Student: Which surface of the target does this binder cover? The target is an acylphosphatase from Lactonifactor, and the binder is a nanobody.

Target sequence: MKIRQRLRIMESSNQKDLKIKLFFLADQMGLSGWIQHEAEGIVAAEIQGEEECLNLYLEQSMALYHISKERLICGPAKKGEAAREGLKIG

Starting nanobody sequence: QVQLVESGGGLVQAGGSLRLSCAASGITVGDYIMAWYRQDPGKQRALVARILSDGTIDYDDSVKGRFTISRDNAKNTVHLQMNSLKPEDTAVYYCNAYHVTRTLDYWGQGTQVTVSS

Predicted structure:
Amino acid sequence: MKIRQRLRIMESSNQKDLKIKLFFLADQMGLSGWIQHEAEGIVAAEIQGEEECLNLYLEQSMALYHISKERLICGPAKKGEAAREGLKIG
Amino acid sequence: QVQLVESGGGLVQAGGSLRLSCAASGITVGDYIMAWYRQDPGKQRALVARILSDGTIDYDDSVKGRFTISRDNAKNTVHLQMNSLKPEDTAVYYCNAYHVTRTLDYWGQGTQVTVSS
């Protein structure tokens, strides 16, 4: 089932390139949506695709970039994808 | 009713080994991030090792080469093989099951590991 997942990730003081890393992995896995800085130290995103692929993306992001559970906040997932092409970075 | 039950903790001399086990019911371990955390008195729980749903494994640097996490999907269990134990490994160890997109976070009761010098 395809979903859209809103998320916010709090950057640690030693991870200034987190947005770019999250973008690269999402692109590598064929996910779409957007990733941007929301505020100082906070990366916001809305990523969409198959639920299993998106869950794996988030698991891999946490493992590869050492993101603790407390730093990753998932909003409610929405069913279906927005009419949107590709992945944007801001 | 989800339950995670840890076993295998105890007292061991430095340099020794222990094997922790986590038996899960009410979930399928292969669908979750399964992890071992440790807790020192007065501190927050800290990640020791985790195995992702796809089998990818991530270790805290302090345990790399000494500890091994594994998952047995048929028995619905997760294990932590702890070798070359040091007194600094003394802590309560907790099994954790986490589903990221569903924000499900289940914990076991913990098992004490004590390493004497």

Tutor: It covers a largely helical stretch from target Glu51 to Lys69, with strand residues alongside. Numbering runs sequentially along each chain, without an antibody scheme. All structures and binding effects here are model predictions, so none should be taken as an experimental result.

Student: The first round is Ser53→Asn in CDR2, where the serine hydrogen-bonds to target Glu59 through both backbone and side chain. How does it compare with the parent, the best design so far?

Tutor: It probably underperforms the parent by a wide margin. No reliable binding pose emerges, so the change is dropped. The larger amide may not fit where the hydroxyl sits.

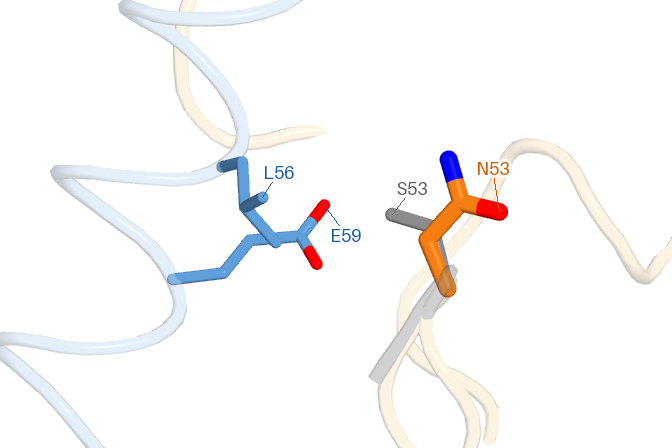
Ser53→Asn near target Leu56 and Glu59, with the old side chain gray, the new one orange and target residues blue. These views use one predicted model apiece and draw its polar contacts as dashes; some don't hold up in repeat predictions, and the text doesn't count them.

Student: Binder Asp58, also in CDR2, only grazes target Ala63 and His66. Is Asp58→Asn a weaker or stronger partner?

Tutor: Stronger, the prediction says, and it becomes the parent. Asn58 settles against Ala63. A neutral amide is plausibly easier than a charged carboxylate to place beside that methyl group.

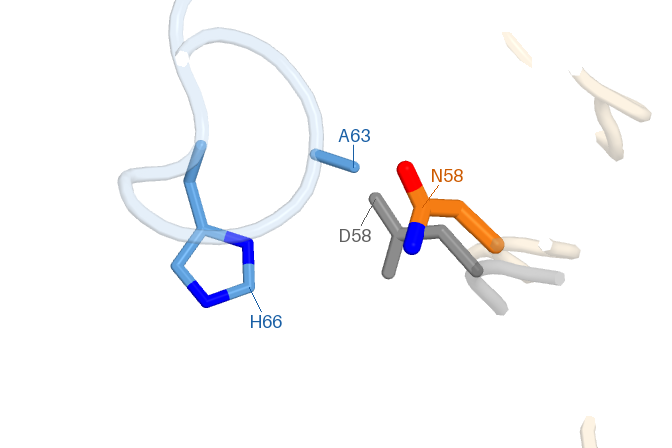
Asp58→Asn beside target Ala63 and His66.

Student: In CDR3, Thr101 touches target Leu54 and Asn55, hydrogen-bonding to the latter through backbone and side chain. Does Thr101→Leu increase or decrease binding?

Tutor: Predicted binding increases, and the change is kept. Leucine retains the backbone bond and lies against target Ile3, Gln5, Glu51, Asn55 and Leu58. Binder Tyr98 and Val100 gain contacts, while Ile33, Arg50 and Asn58 lose some. Filling a partly hydrophobic hollow between helix and strand seems worth more than the hydroxyl's bond.

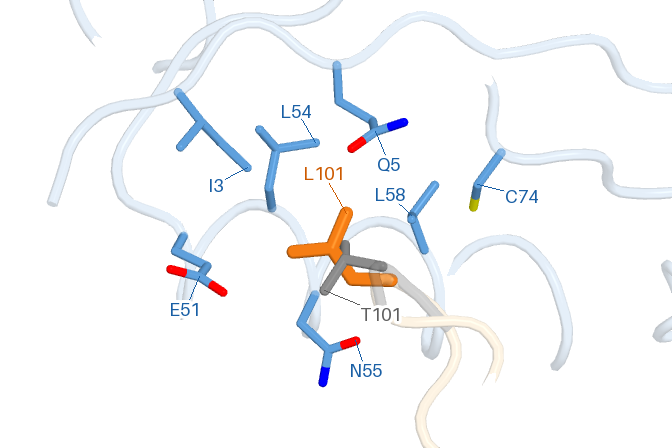
Thr101→Leu among target Ile3, Gln5, Glu51, Asn55 and Leu58.

Student: Tyr98 in CDR3 now rests against target Met62 and Lys69. How does Tyr98→Leu fare?

Tutor: It fares worse in the prediction, so tyrosine stays. Leucine touches Lys69 but misses Met62, and binder His99 and Val100 lose contacts too. The broad ring may help hold this loop against the target.

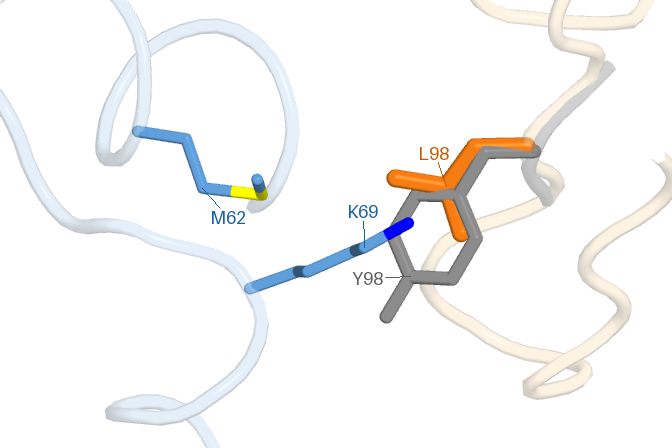
Tyr98→Leu with target Met62 and Lys69.

Student: Its neighbor His99 leans on target Asn55. How does His99→Ser measure up?

Tutor: It probably falls far short of the parent and is discarded. Serine makes no lasting target contact, binder Val100 trades target Glu59 for Leu72, and Leu101 loses its backbone bond to Asn55. That suggests histidine helps position the loop.

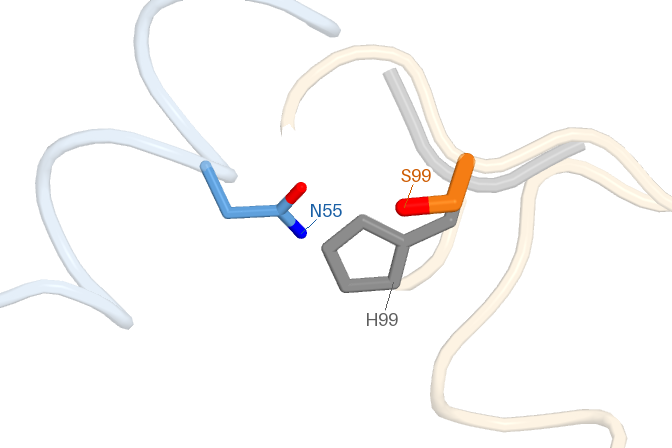
His99→Ser near target Asn55.

Student: Ser53→Asn comes up again, now on the parent with Asn58 and Leu101, where serine still bonds to target Glu59. Weaker or stronger?

Tutor: Much weaker, by prediction, and again without a dependable pose. The changes elsewhere apparently do nothing to accommodate asparagine, and serine stays.

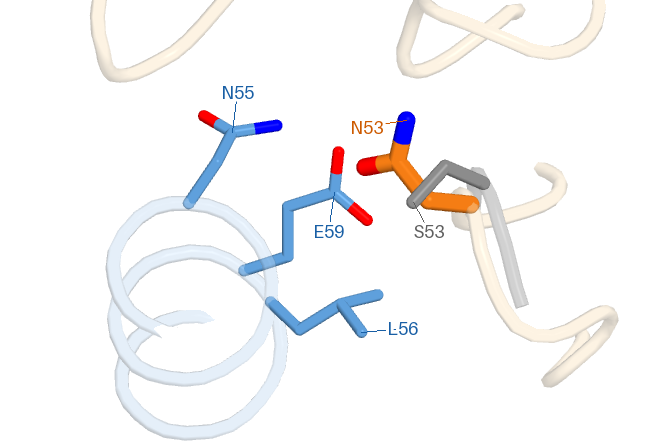
Ser53→Asn laid onto the earlier design's pose, near target Asn55, Leu56 and Glu59.

Student: Ser53→Gly removes the side chain that bonds to target Glu59. Which way does binding move?

Tutor: It is predicted to decrease, so the parent stands. Glycine keeps only the backbone bond. Binder Ile33 and Arg50 gain contacts, while Thr56, Tyr98 and His99 lose some. The hydroxyl appears to contribute, though glycine's flexibility could also cost something.

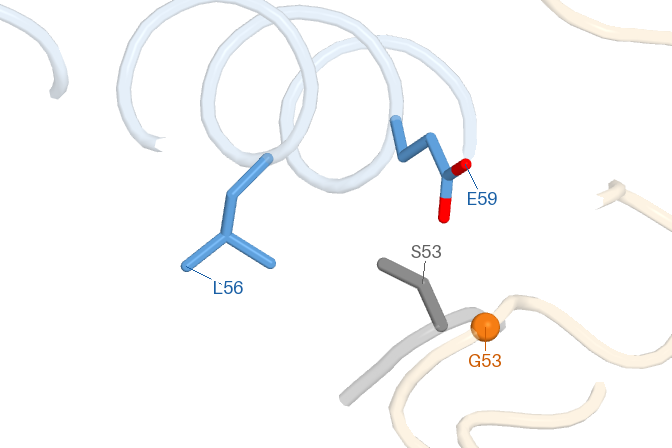
Ser53→Gly near target Leu56 and Glu59.

Student: Ser53→Arg swaps that same hydroxyl for a positive charge facing target Glu59. How does it do?

Tutor: It does far worse in the model and is set aside. Arginine forms salt bridges with target Glu52 and Glu59, but the backbone bond disappears. Binder Tyr37 and Arg50 gain contacts as Asp54, Thr56 and Tyr98 lose some. Complementary charge seemingly cannot make up for disturbing a close fit.

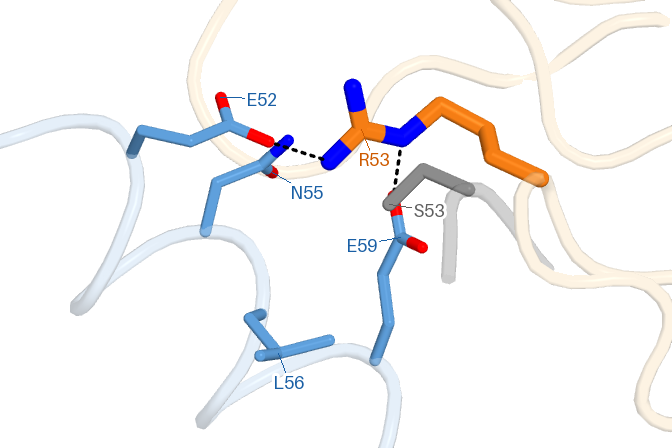
Ser53→Arg with target Glu52, Asn55, Leu56 and Glu59.

Student: In this parent, Arg50 of CDR2 just brushes target Met62 and Ala63. How does Arg50→Ile compare?

Tutor: It probably trails the parent badly, so arginine remains. Isoleucine holds no steady target contact, and binder Thr56 loses its hydrogen bond to target Gln60. Such light contacts don't explain so large a drop, although arginine's ability to reach target backbone in related designs may be a clue.

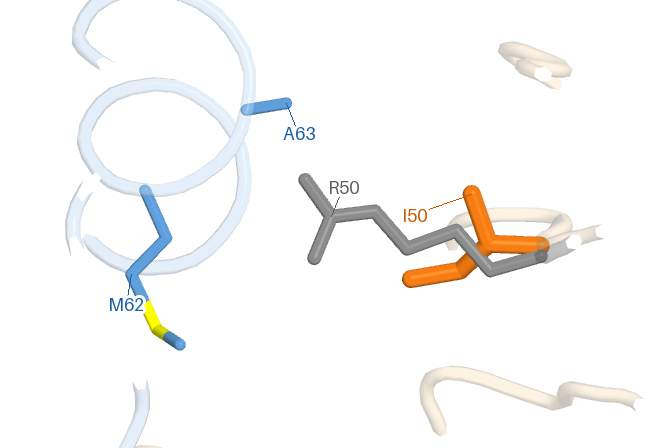
Arg50→Ile near target Met62 and Ala63.

Student: Ser53→Met puts a flexible, nonpolar chain in place of the serine bonded to target Glu59. Is that a stronger or weaker partner?

Tutor: Far weaker, it appears from a prediction that yields no trustworthy pose, and it is dropped. Taken with asparagine, arginine and glycine, this suggests the position needs both small size and a hydrogen-bond donor.

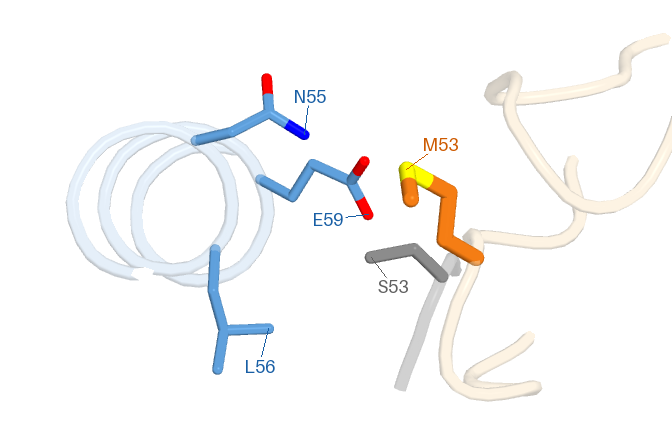
Ser53→Met near target Asn55, Leu56 and Glu59.

Student: Asp54 in CDR2 touches target Leu56 and hydrogen-bonds to Gln60. What is the effect of Asp54→Asn?

Tutor: Modelled binding decreases, and aspartate stays. Asparagine still touches Leu56, but both it and binder Thr56 lack the bond to Gln60. The carboxylate is probably the better acceptor for that glutamine's amide.

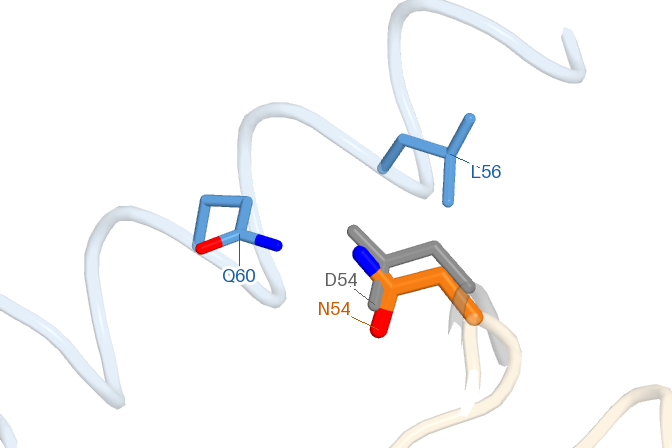
Asp54→Asn with target Leu56 and Gln60.

Student: Binder Leu101 sits among target Ile3, Gln5, Glu51, Asn55 and Leu58. How does Leu101→Lys fare?

Tutor: It is expected to fare much worse, with no convincing pose, so leucine stays. Although Glu51 is nearby, burying a charge beside Ile3 and Leu58 is likely costly.

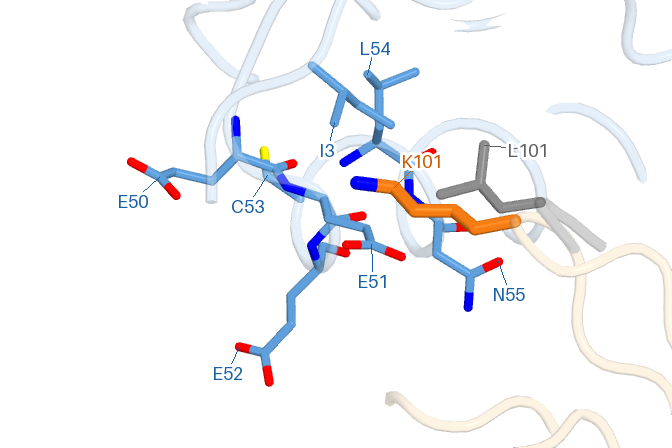
Leu101→Lys laid onto the earlier design's pose, near target Ile3, Glu51, Leu54 and Asn55.

Student: And Leu101→Glu, with the opposite charge in that hollow?

Tutor: It probably lags far behind the parent and is rejected. The model cannot place it with confidence. A carboxylate would presumably lose its water here and face repulsion from target Glu51.

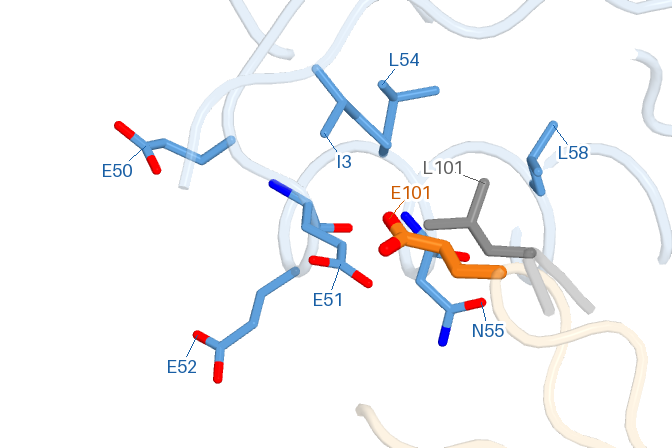
Leu101→Glu laid onto the earlier design's pose, near target Ile3, Glu51, Asn55 and Leu58.

Student: Arg102 in CDR3 forms a salt bridge with target Glu51. Does Arg102→Tyr make a weaker or stronger partner?

Tutor: A much weaker one, as computed, with no settled pose, so arginine is retained. Tyrosine cannot supply the positive charge, which likely secures this end of the interface.

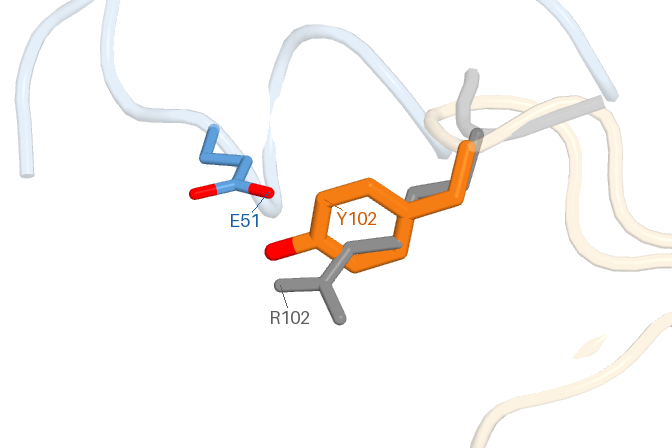
Arg102→Tyr laid onto the earlier design's pose, near target Glu51.

Student: Further along CDR3, Asp105 has a salt bridge with target Lys69. How would you classify Asp105→Trp?

Tutor: As a large predicted decrease, and aspartate stays. The pose becomes uncertain. Tryptophan removes the lysine's charge partner and adds bulk, and either could be responsible.

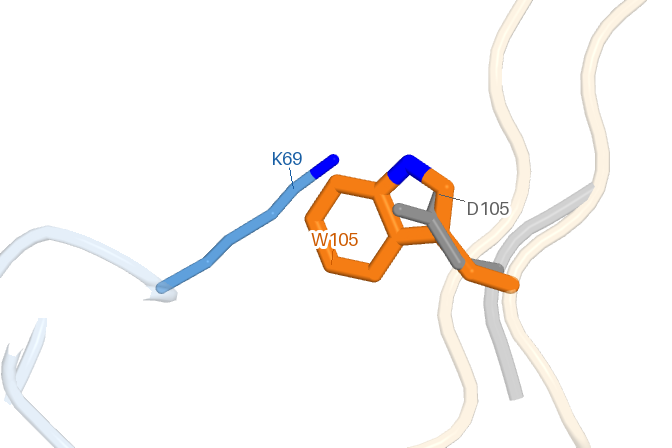
Asp105→Trp laid onto the earlier design's pose, near target Lys69.

Student: Leu101→Tyr brings a ring to the hollow where leucine meets target Ile3 and Leu58 and bonds through its backbone to Asn55. How does it fare?

Tutor: Far worse, according to the model, so it is not kept. Tyrosine touches the same residues, reaches target Ala77 and hydrogen-bonds to Glu51. However, the backbone bond to Asn55 goes, as does binder His99's contact there. The ring may be too large to let the loop seat properly.

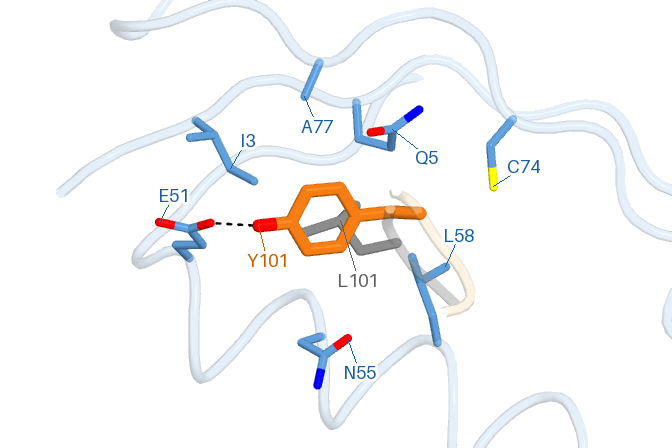
Leu101→Tyr among target Ile3, Gln5, Glu51, Asn55, Leu58 and Ala77.

Student: Leu52 in CDR2 currently lies against target Glu59. How does Leu52→Phe compare?

Tutor: It probably outperforms the parent, and takes its place. Phenylalanine covers Glu59, Met62 and Ala63. Binder Ile33 regains Met62, and Arg50 hydrogen-bonds to the backbone of target Met62 and Ile67. Binder Asp54 and Thr56 lose their bonds to Gln60, and Asp54 leaves Leu56. Broader nonpolar contact on the helix, together with the arginine's bonds, seems to outweigh those losses.

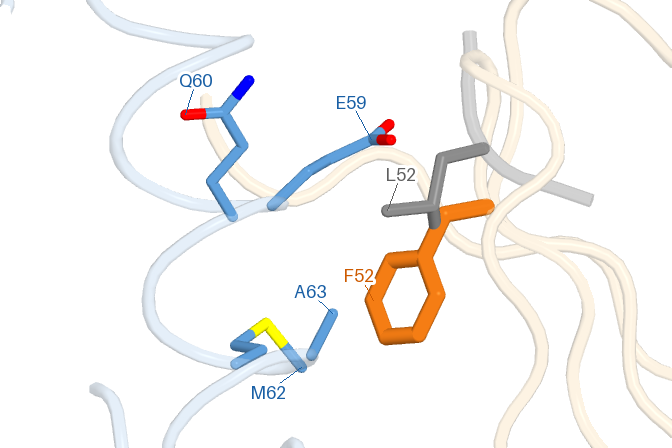
Leu52→Phe with target Glu59, Gln60, Met62 and Ala63.

Student: In this parent, Tyr98 rests on target Lys69. Is Tyr98→Glu weaker or stronger?

Tutor: Much weaker, the model suggests, and no credible pose is found, so tyrosine stays. Glutamate could in principle pair with lysine, but binder Asp105 already does. Since leucine also falls short here, the ring itself seems valuable.

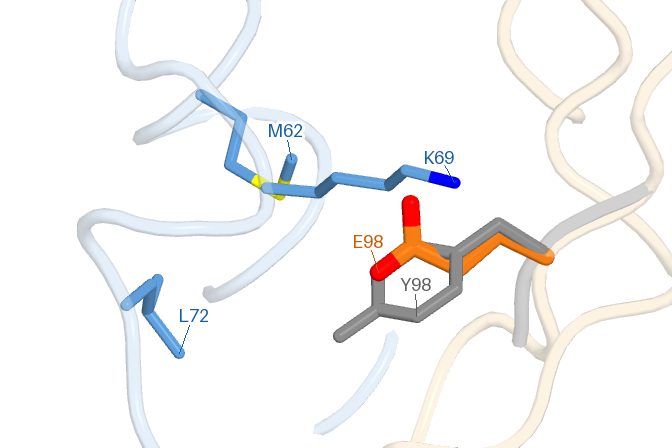
Tyr98→Glu laid onto the earlier design's pose, near target Met62, Lys69 and Leu72.

Student: Leu101→Gln places a neutral amide where leucine contacts target Ile3, Gln5, Glu51, Asn55 and Leu58. What happens to binding?

Tutor: It decreases sharply in the prediction, leaving no well-defined pose, and the change is dropped. Charge alone therefore seems not to explain the lysine and glutamate results. The hollow appears to prefer a compact aliphatic side chain.

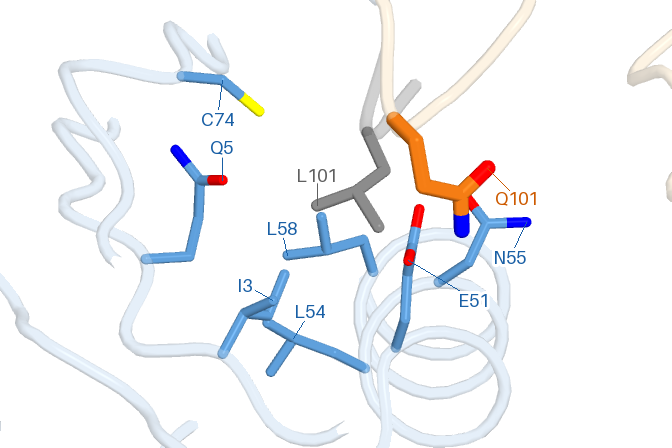
Leu101→Gln laid onto the earlier design's pose, among target Ile3, Gln5, Glu51, Asn55 and Leu58.

Student: Which design comes out best overall?

Tutor: The one carrying Leu52→Phe/Asp58→Asn/Thr101→Leu. It is predicted to bind far better than the start, with a confidently modelled interface in which binder Asn58 hydrogen-bonds to the backbone of target Ala63.

Final nanobody sequence: QVQLVESGGGLVQAGGSLRLSCAASGITVGDYIMAWYRQDPGKQRALVARIFSDGTINYDDSVKGRFTISRDNAKNTVHLQMNSLKPEDTAVYYCNAYHVLRTLDYWGQGTQVTVSS

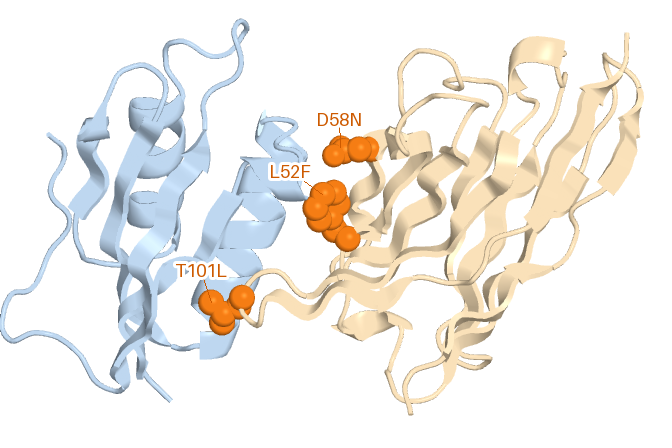
The whole final complex, with the target pale blue, the binder pale orange and side chains that differ from the start as orange spheres.

Student: So what does this target want from a binder?

Tutor: The predictions favor nonpolar contact in two places: leucine at binder position 101, in the hollow by target Ile3 and Leu58, and phenylalanine at 52, over target Glu59, Met62 and Ala63. Around these, they favor the small hydroxyl of binder Ser53 at target Glu59, neutral Asn58 at target Ala63, and Arg50 reaching the target backbone. In CDR3, they favor keeping Arg102 paired with target Glu51 and Asp105 with target Lys69, along with the rings of Tyr98 and His99. Bonds to target Gln60 look useful but can be traded away.

They argue against enlarging or removing the side chain at binder position 53, putting charged, long polar or bulky aromatic residues at 101, and replacing either salt bridge with a ring. Extra contacts alone are a poor guide, since Arg53 and Tyr101 both add some yet lose a backbone hydrogen bond and are predicted to bind far less well.